User: My target is a DksA C4-type domain-containing protein: MLKDSIAQADKARLEWMLQQVEDHVARLREERSRLAPDSLEWGWVDEALFEARSLRRNLRTALRMAGSLFECERCGAIHNPEWVAAYGLRCDAECDGRLREVEV

The starting antibody Fv is: VH: QVQLVESGGGSVQPGRSLRLSCEASGFTFRLNAMHWVRQPPGKGLEWVSSISVLGDTTAYADSVKGRFTISRDNARNSLYLQMNSLRLEDTAFYYCAKLPANADSGENGEDYWGQGTLVTVSS VL: QSVLTQPPSASGTPGQRVTISCSGSSSNIGKNPVYWYQQLPGTAPKLLIYRNDKRPSGVPDRFSGSRSGTSASLAISGLRSEDEADYYCAALDSSVNLGWVFGTGTKVTVL

How does it sit on the target?

Reply: All structures and binding effects here are computed, with none measured in a laboratory. Numbering runs sequentially along each chain.

The antibody gathers around target C75, which is touched by heavy A101 and N102 and light L92 and L98. Backbone hydrogen bonds tie heavy V53 to target E71 and light L98 to target R74. Around these, heavy S52 and D56 engage target R100, while light N52 and R67 engage target E94.

User: What happens with heavy A101M, light P33K and light N97H?

Reply: Heavy A101 rests against target C75 and A77, light P33 grazes target E94, and light N97 contacts target E73 and hydrogen-bonds to R74. The mutant is predicted to impair binding, so the starting design remains the parent. No reliable pose emerges. Methionine may crowd the central contact, but the three effects cannot be separated.

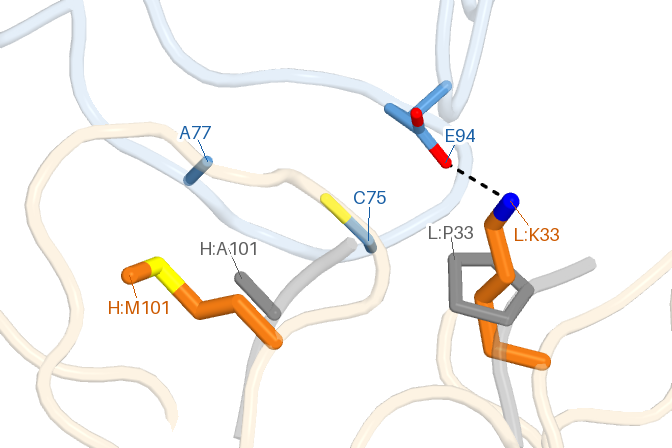
Heavy A101M and light P33K near target C75, A77 and E94, with old side chains gray, new ones orange and target residues blue. Only one of the repeated predictions is pictured each time, with dashes for its possible hydrogen bonds; the discussion ignores those that don't recur across predictions.

User: And heavy D104I?

Reply: This CDR-H3 aspartate has no lasting target contact. The mutant is more likely to bind, by the model, and becomes the parent. Isoleucine finds no steady partner either, so contacts do not explain the gain, though shedding a negative charge may suit this acidic site.

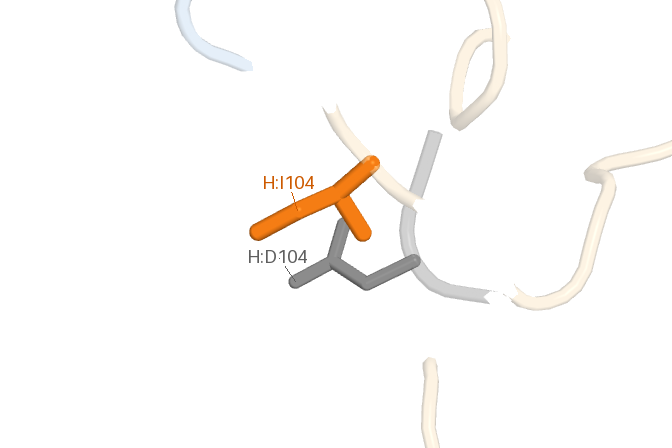
Heavy D104I, with no target residue close enough to draw.

User: What about heavy E110K with light L92Y and V96L?

Reply: Of these, only light L92 in CDR-L3 holds a contact, with target C75. The combination is predicted to improve binding and is carried forward. Light Y92 lies against target R74 and C75 and hydrogen-bonds to the C75 backbone, light L96 brushes target R74, and heavy K110 stays free. Light S94 and L98 gain hydrogen bonds to target D96 and E73, respectively, while heavy A103 leaves target D92. Tyrosine plausibly helps by offering both a broad ring and a hydroxyl, although it is not tested alone.

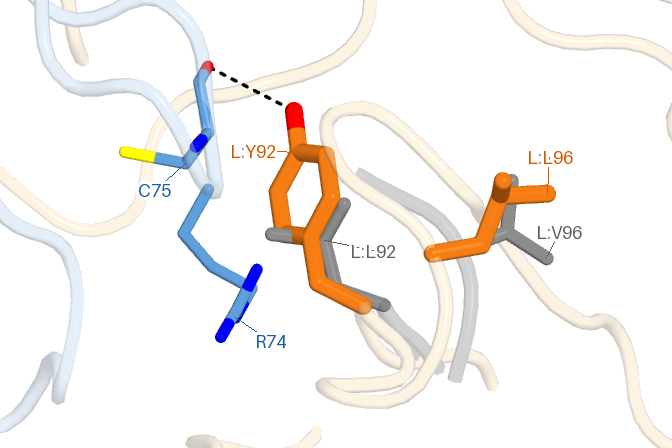
Light L92Y and V96L beside target R74 and C75.

User: How do heavy L54M and G109H fare?

Reply: Heavy L54 in CDR-H2 leans on target V102, and heavy G109 has no regular partner. By the model, this mutant is more likely to bind, making it the parent. Methionine keeps the V102 contact, and histidine adds none. Heavy S52 regains its hydrogen bond to target R100, but some packing against target R74, I78 and V104 disappears, leaving no clear explanation.

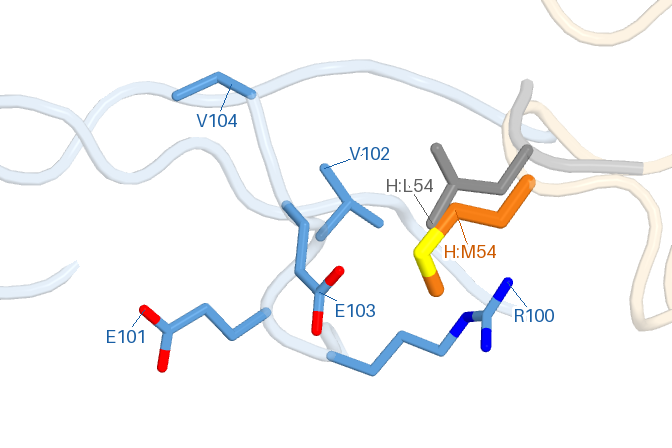
Heavy L54M alongside target R100 through V104.

User: What does heavy R30L do?

Reply: Heavy R30, in CDR-H1, makes no persistent contact in this parent. The mutation is predicted to impair binding and is dropped. Leucine does reach target V104, but perhaps that small patch is too little to reward an otherwise exposed hydrophobic side chain.

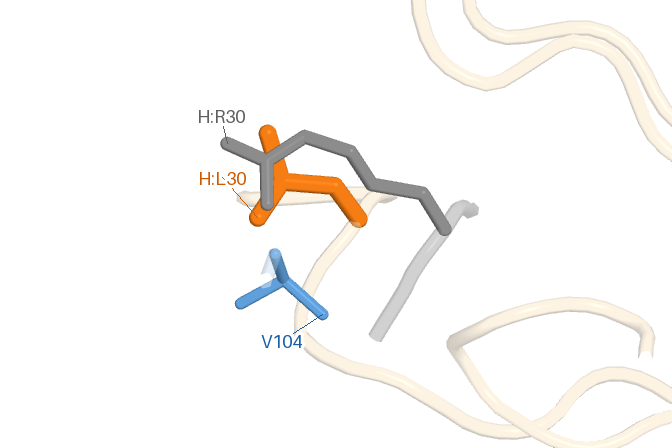
Heavy R30L near target V104.

User: And heavy N108D with light Y92L and N97S?

Reply: All three existing residues make hydrogen bonds: heavy N108 to the target I78 backbone, light Y92 to the target C75 backbone, and light N97 to target R74. The mutant is far less likely to bind, by the model, and the parent stays. It cannot be placed with confidence. Weakening several neighboring polar anchors at once is a plausible cause.

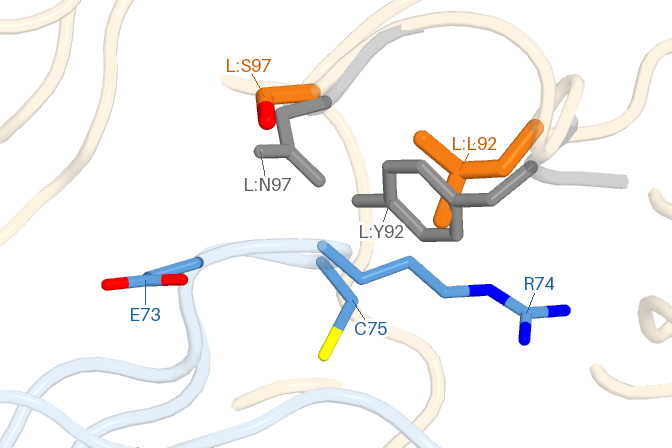
Light Y92L and N97S with target E73, R74 and C75.

User: What about light K31R and S57A?

Reply: Light K31 in CDR-L1 skims target E94 and D96, while light S57 in CDR-L2 has no stable contact. Predicted binding is about the same, so the parent is retained. Arginine forms a salt bridge with target D96, which may be worth little when water competes for both charges. Alanine remains unengaged.

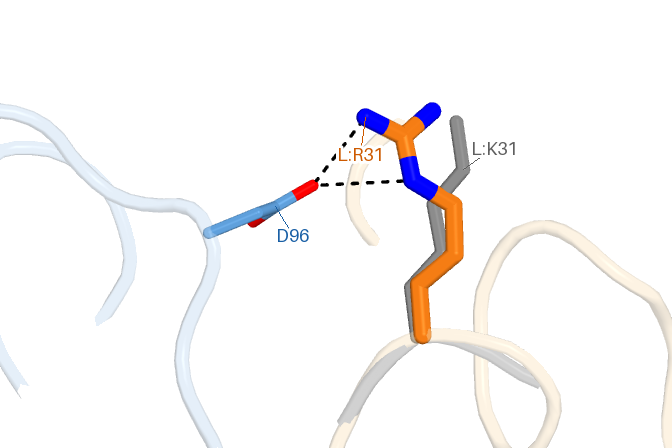
Light K31R near target D96.

User: Suppose heavy S52T and D56R are combined with light R51Y.

Reply: Heavy S52 hydrogen-bonds to target R100, and heavy D56 pairs with its charge. Light R51 forms a salt bridge with target D92 and touches E94. This set is predicted to impair binding and is not kept. Threonine meets target E71 instead, and tyrosine packs and hydrogen-bonds with target D92 and E94. Heavy R56 bonds to the target E101 backbone but puts positive charge beside R100. That repulsion and the lost salt bridges probably outweigh the additions.

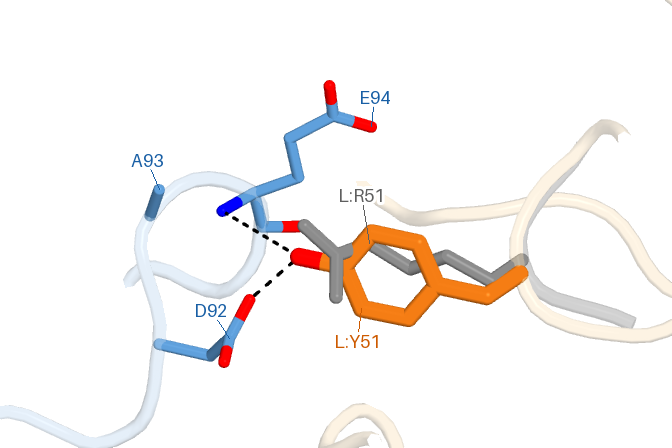
Light R51Y beside target D92, A93 and E94.

User: How about heavy V53E and light L98F?

Reply: Besides making their backbone hydrogen bonds, heavy V53 nestles against target E71 and V102, and light L98 against target C75. The pair is predicted to impair binding severely, so the parent stands. No dependable pose is found. Glutamate could repel target E71, and phenylalanine could be too bulky beside C75.

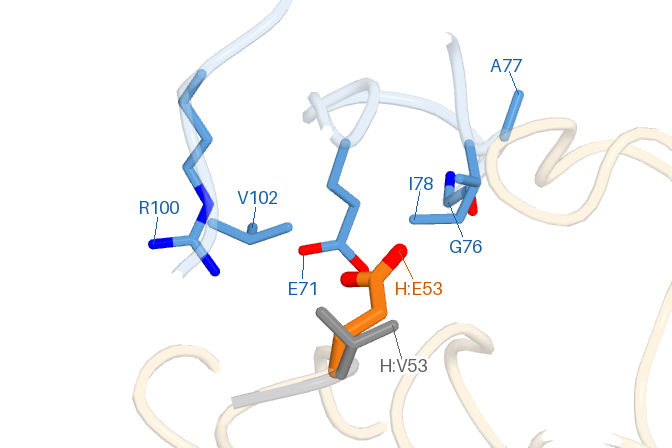
Heavy V53E, laid onto the parent's pose, among target E71, I78, R100 and V102.

User: What comes of heavy A33M and N108H?

Reply: Heavy A33 lightly meets target E71 and G76, while heavy N108 sits against target A77 and bonds to the I78 backbone. By the model, the mutant is much less likely to bind, and it is set aside. Its placement is uncertain, but both replacements are larger and may not fit so near the target backbone.

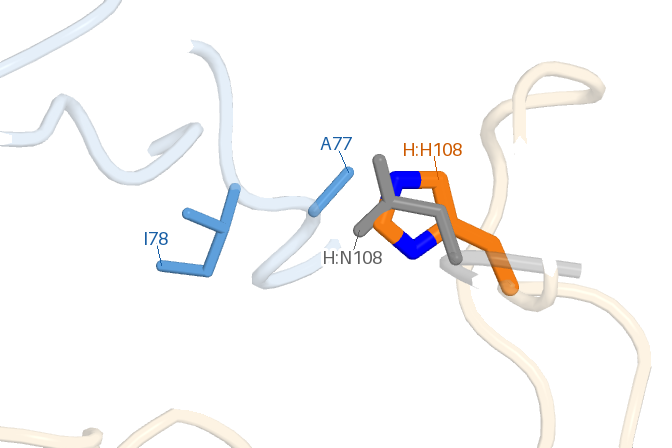
Heavy N108H with target A77 and I78.

User: And light K31R alone?

Reply: The lysine makes only glancing contact with target E94 and D96. The mutation leaves predicted binding essentially unchanged and is not adopted. Here arginine merely grazes the same residues, suggesting that its earlier salt bridge is not dependable.

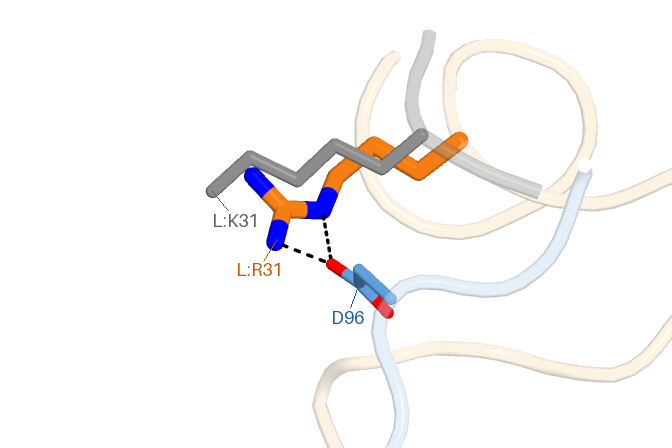
Light K31R and target D96.

User: What about heavy S105V?

Reply: This CDR-H3 serine just reaches target H79. The mutant is about as likely to bind, by the model, so the parent continues. Valine settles against target W83, but that hydrophobic contact apparently brings no net benefit.

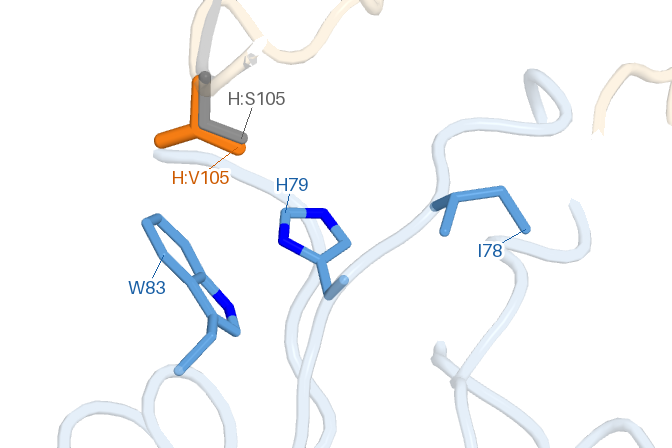
Heavy S105V near target I78, H79 and W83.

User: What happens with heavy M54N plus light K31R and N97P?

Reply: Heavy M54 covers target V102, light K31 skims target E94 and D96, and light N97 engages target E73 and R74. The mutant is predicted to impair binding and is discarded. Asparagine and proline keep only faint contacts, and heavy S52 loses its bond to target R100. Light R31 pairs with target D96 but approaches the positive R74. Other light residues gain contacts with target E73 and R74, seemingly too little to repay the losses.

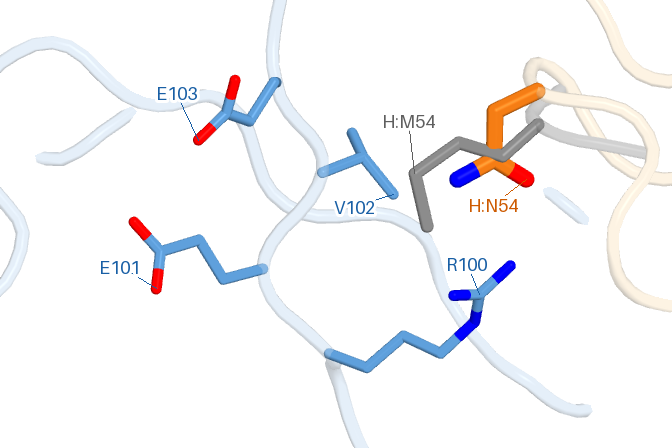
Heavy M54N alongside target R100 through E103.

User: And heavy L31S, S52Y and A101S?

Reply: Heavy L31 touches target L69, heavy S52 bonds to target R100, and heavy A101 lies on target C75 and A77. Binding is far less likely, by the model, and the parent is unchanged. There is no trustworthy pose to inspect. The serines may weaken hydrophobic packing, while tyrosine may overfill a space suited to serine.

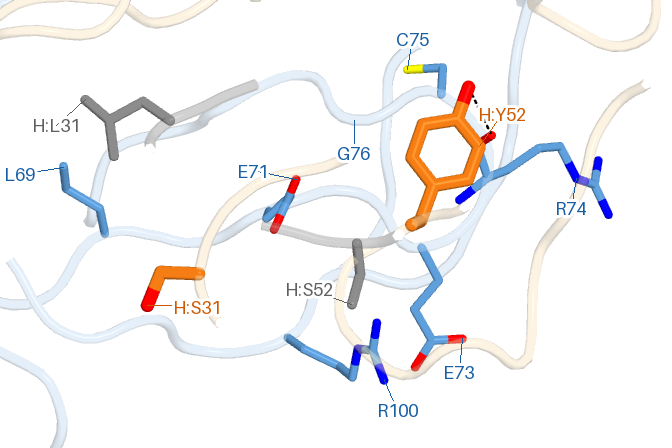
Heavy S52Y and L31S with target residues including L69, E71 and R100.

User: What about heavy G26R and T28F with light S57A?

Reply: None of these positions holds a steady contact in the parent. Together the mutations are predicted to improve binding, giving a new parent. Heavy R26 forms a salt bridge with target E31, and heavy F28 packs against V21, H24 and L55 on the target's helices. Heavy R30 and L31 now reach target M17, with the leucine also meeting target L55. Light A57 stays free, so the likely explanation is that CDR-H1 takes hold of an additional, largely hydrophobic surface.

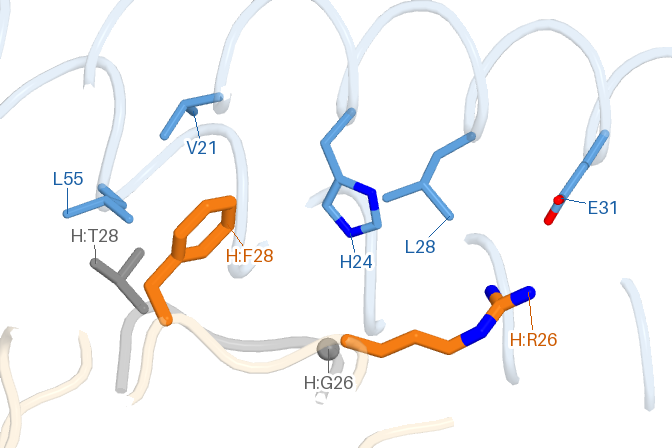
Heavy T28F and G26R near target V21, H24, E31 and L55, with the old binder laid onto the new pose.

User: What if heavy R26G and F28T and light Y92L restore the original residues?

Reply: Heavy R26 and F28 hold those new contacts, and light Y92 grips target R74 and C75. The reversal is predicted to impair binding greatly, so the parent keeps all three. The pose shifts and CDR-H1 loses its helical contacts, although heavy A103 returns to target D92. Light L92 touches target C75 without the hydrogen bond. This supports the value of the three residues as a group, without ranking them.

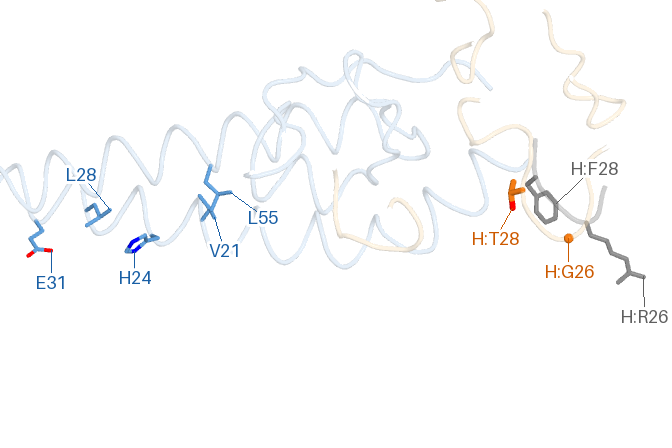
Heavy F28T and R26G with target V21, H24, E31 and L55.

User: How does heavy R30L behave in this parent?

Reply: Heavy R30 now touches target M17 and hydrogen-bonds to the target V104 backbone. The mutation is predicted to improve binding and is kept. Leucine packs against target W16 and Q20. Heavy L31 gains target L59, heavy M54 gains target V104, and heavy K98 pairs with target E51. In exchange, light R51 loses salt bridges to target D92 and E94, and heavy N108 leaves target A77. The contrast with the earlier R30L probably reflects context: with CDR-H1 against the helices, leucine has a hydrophobic surface to cover.

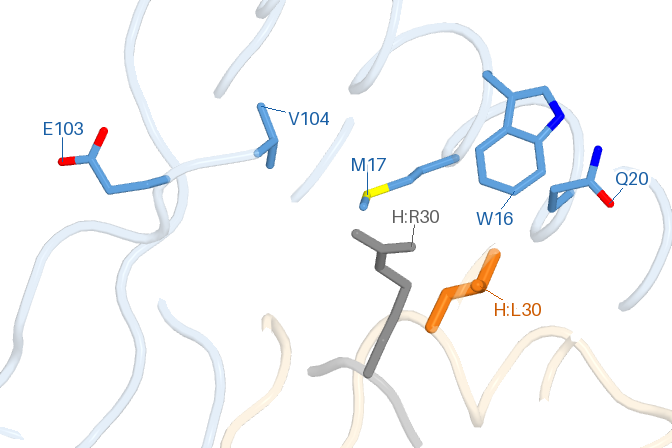
Heavy R30L among target W16, M17, Q20 and V104.

User: Which design comes out best overall?

Reply: That mutant, which is far more likely to bind than the start, by the model, and has a confidently predicted interface. It carries heavy G26R, T28F, R30L, L54M, D104I, G109H and E110K, with light S57A, L92Y and V96L.

Its sequence is: VH: QVQLVESGGGSVQPGRSLRLSCEASRFFFLLNAMHWVRQPPGKGLEWVSSISVMGDTTAYADSVKGRFTISRDNARNSLYLQMNSLRLEDTAFYYCAKLPANAISGENHKDYWGQGTLVTVSS VL: QSVLTQPPSASGTPGQRVTISCSGSSSNIGKNPVYWYQQLPGTAPKLLIYRNDKRPAGVPDRFSGSRSGTSASLAISGLRSEDEADYYCAAYDSSLNLGWVFGTGTKVTVL

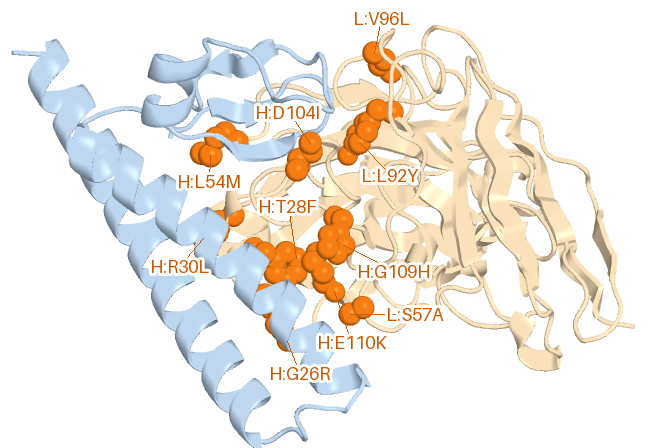
The final complex, with the target pale blue, the binder pale orange and side chains that differ from the start as orange spheres.

User: So what does this target want from a binder?

Reply: The predictions favor a close fit around target E73 to A77: small heavy A101, heavy N102, light N97 and L98, and a tyrosine at light 92 that both packs and hydrogen-bonds. Beside that, they favor hydrophobic heavy V53 and M54, with acidic heavy D56 facing target R100.

They also favor covering the target's helices with CDR-H1. Heavy R26 and F28 arrive together with that contact, although in the final pose it is heavy F27 that lies on target Q20, V21 and H24, alongside heavy R26, L30 and L31. Leucine at heavy 30 helps only once this surface is engaged. Positive heavy K98 and K110 complement target E51 and E47.

The cautions come mostly from combined mutants: avoid like charges near target E71 or R100, bulk at heavy 33, 52 or 101, polar replacements for hydrophobic contacts, and lost hydrogen bonds around target C75. An extra contact alone, as with heavy S105V, need not improve predicted binding.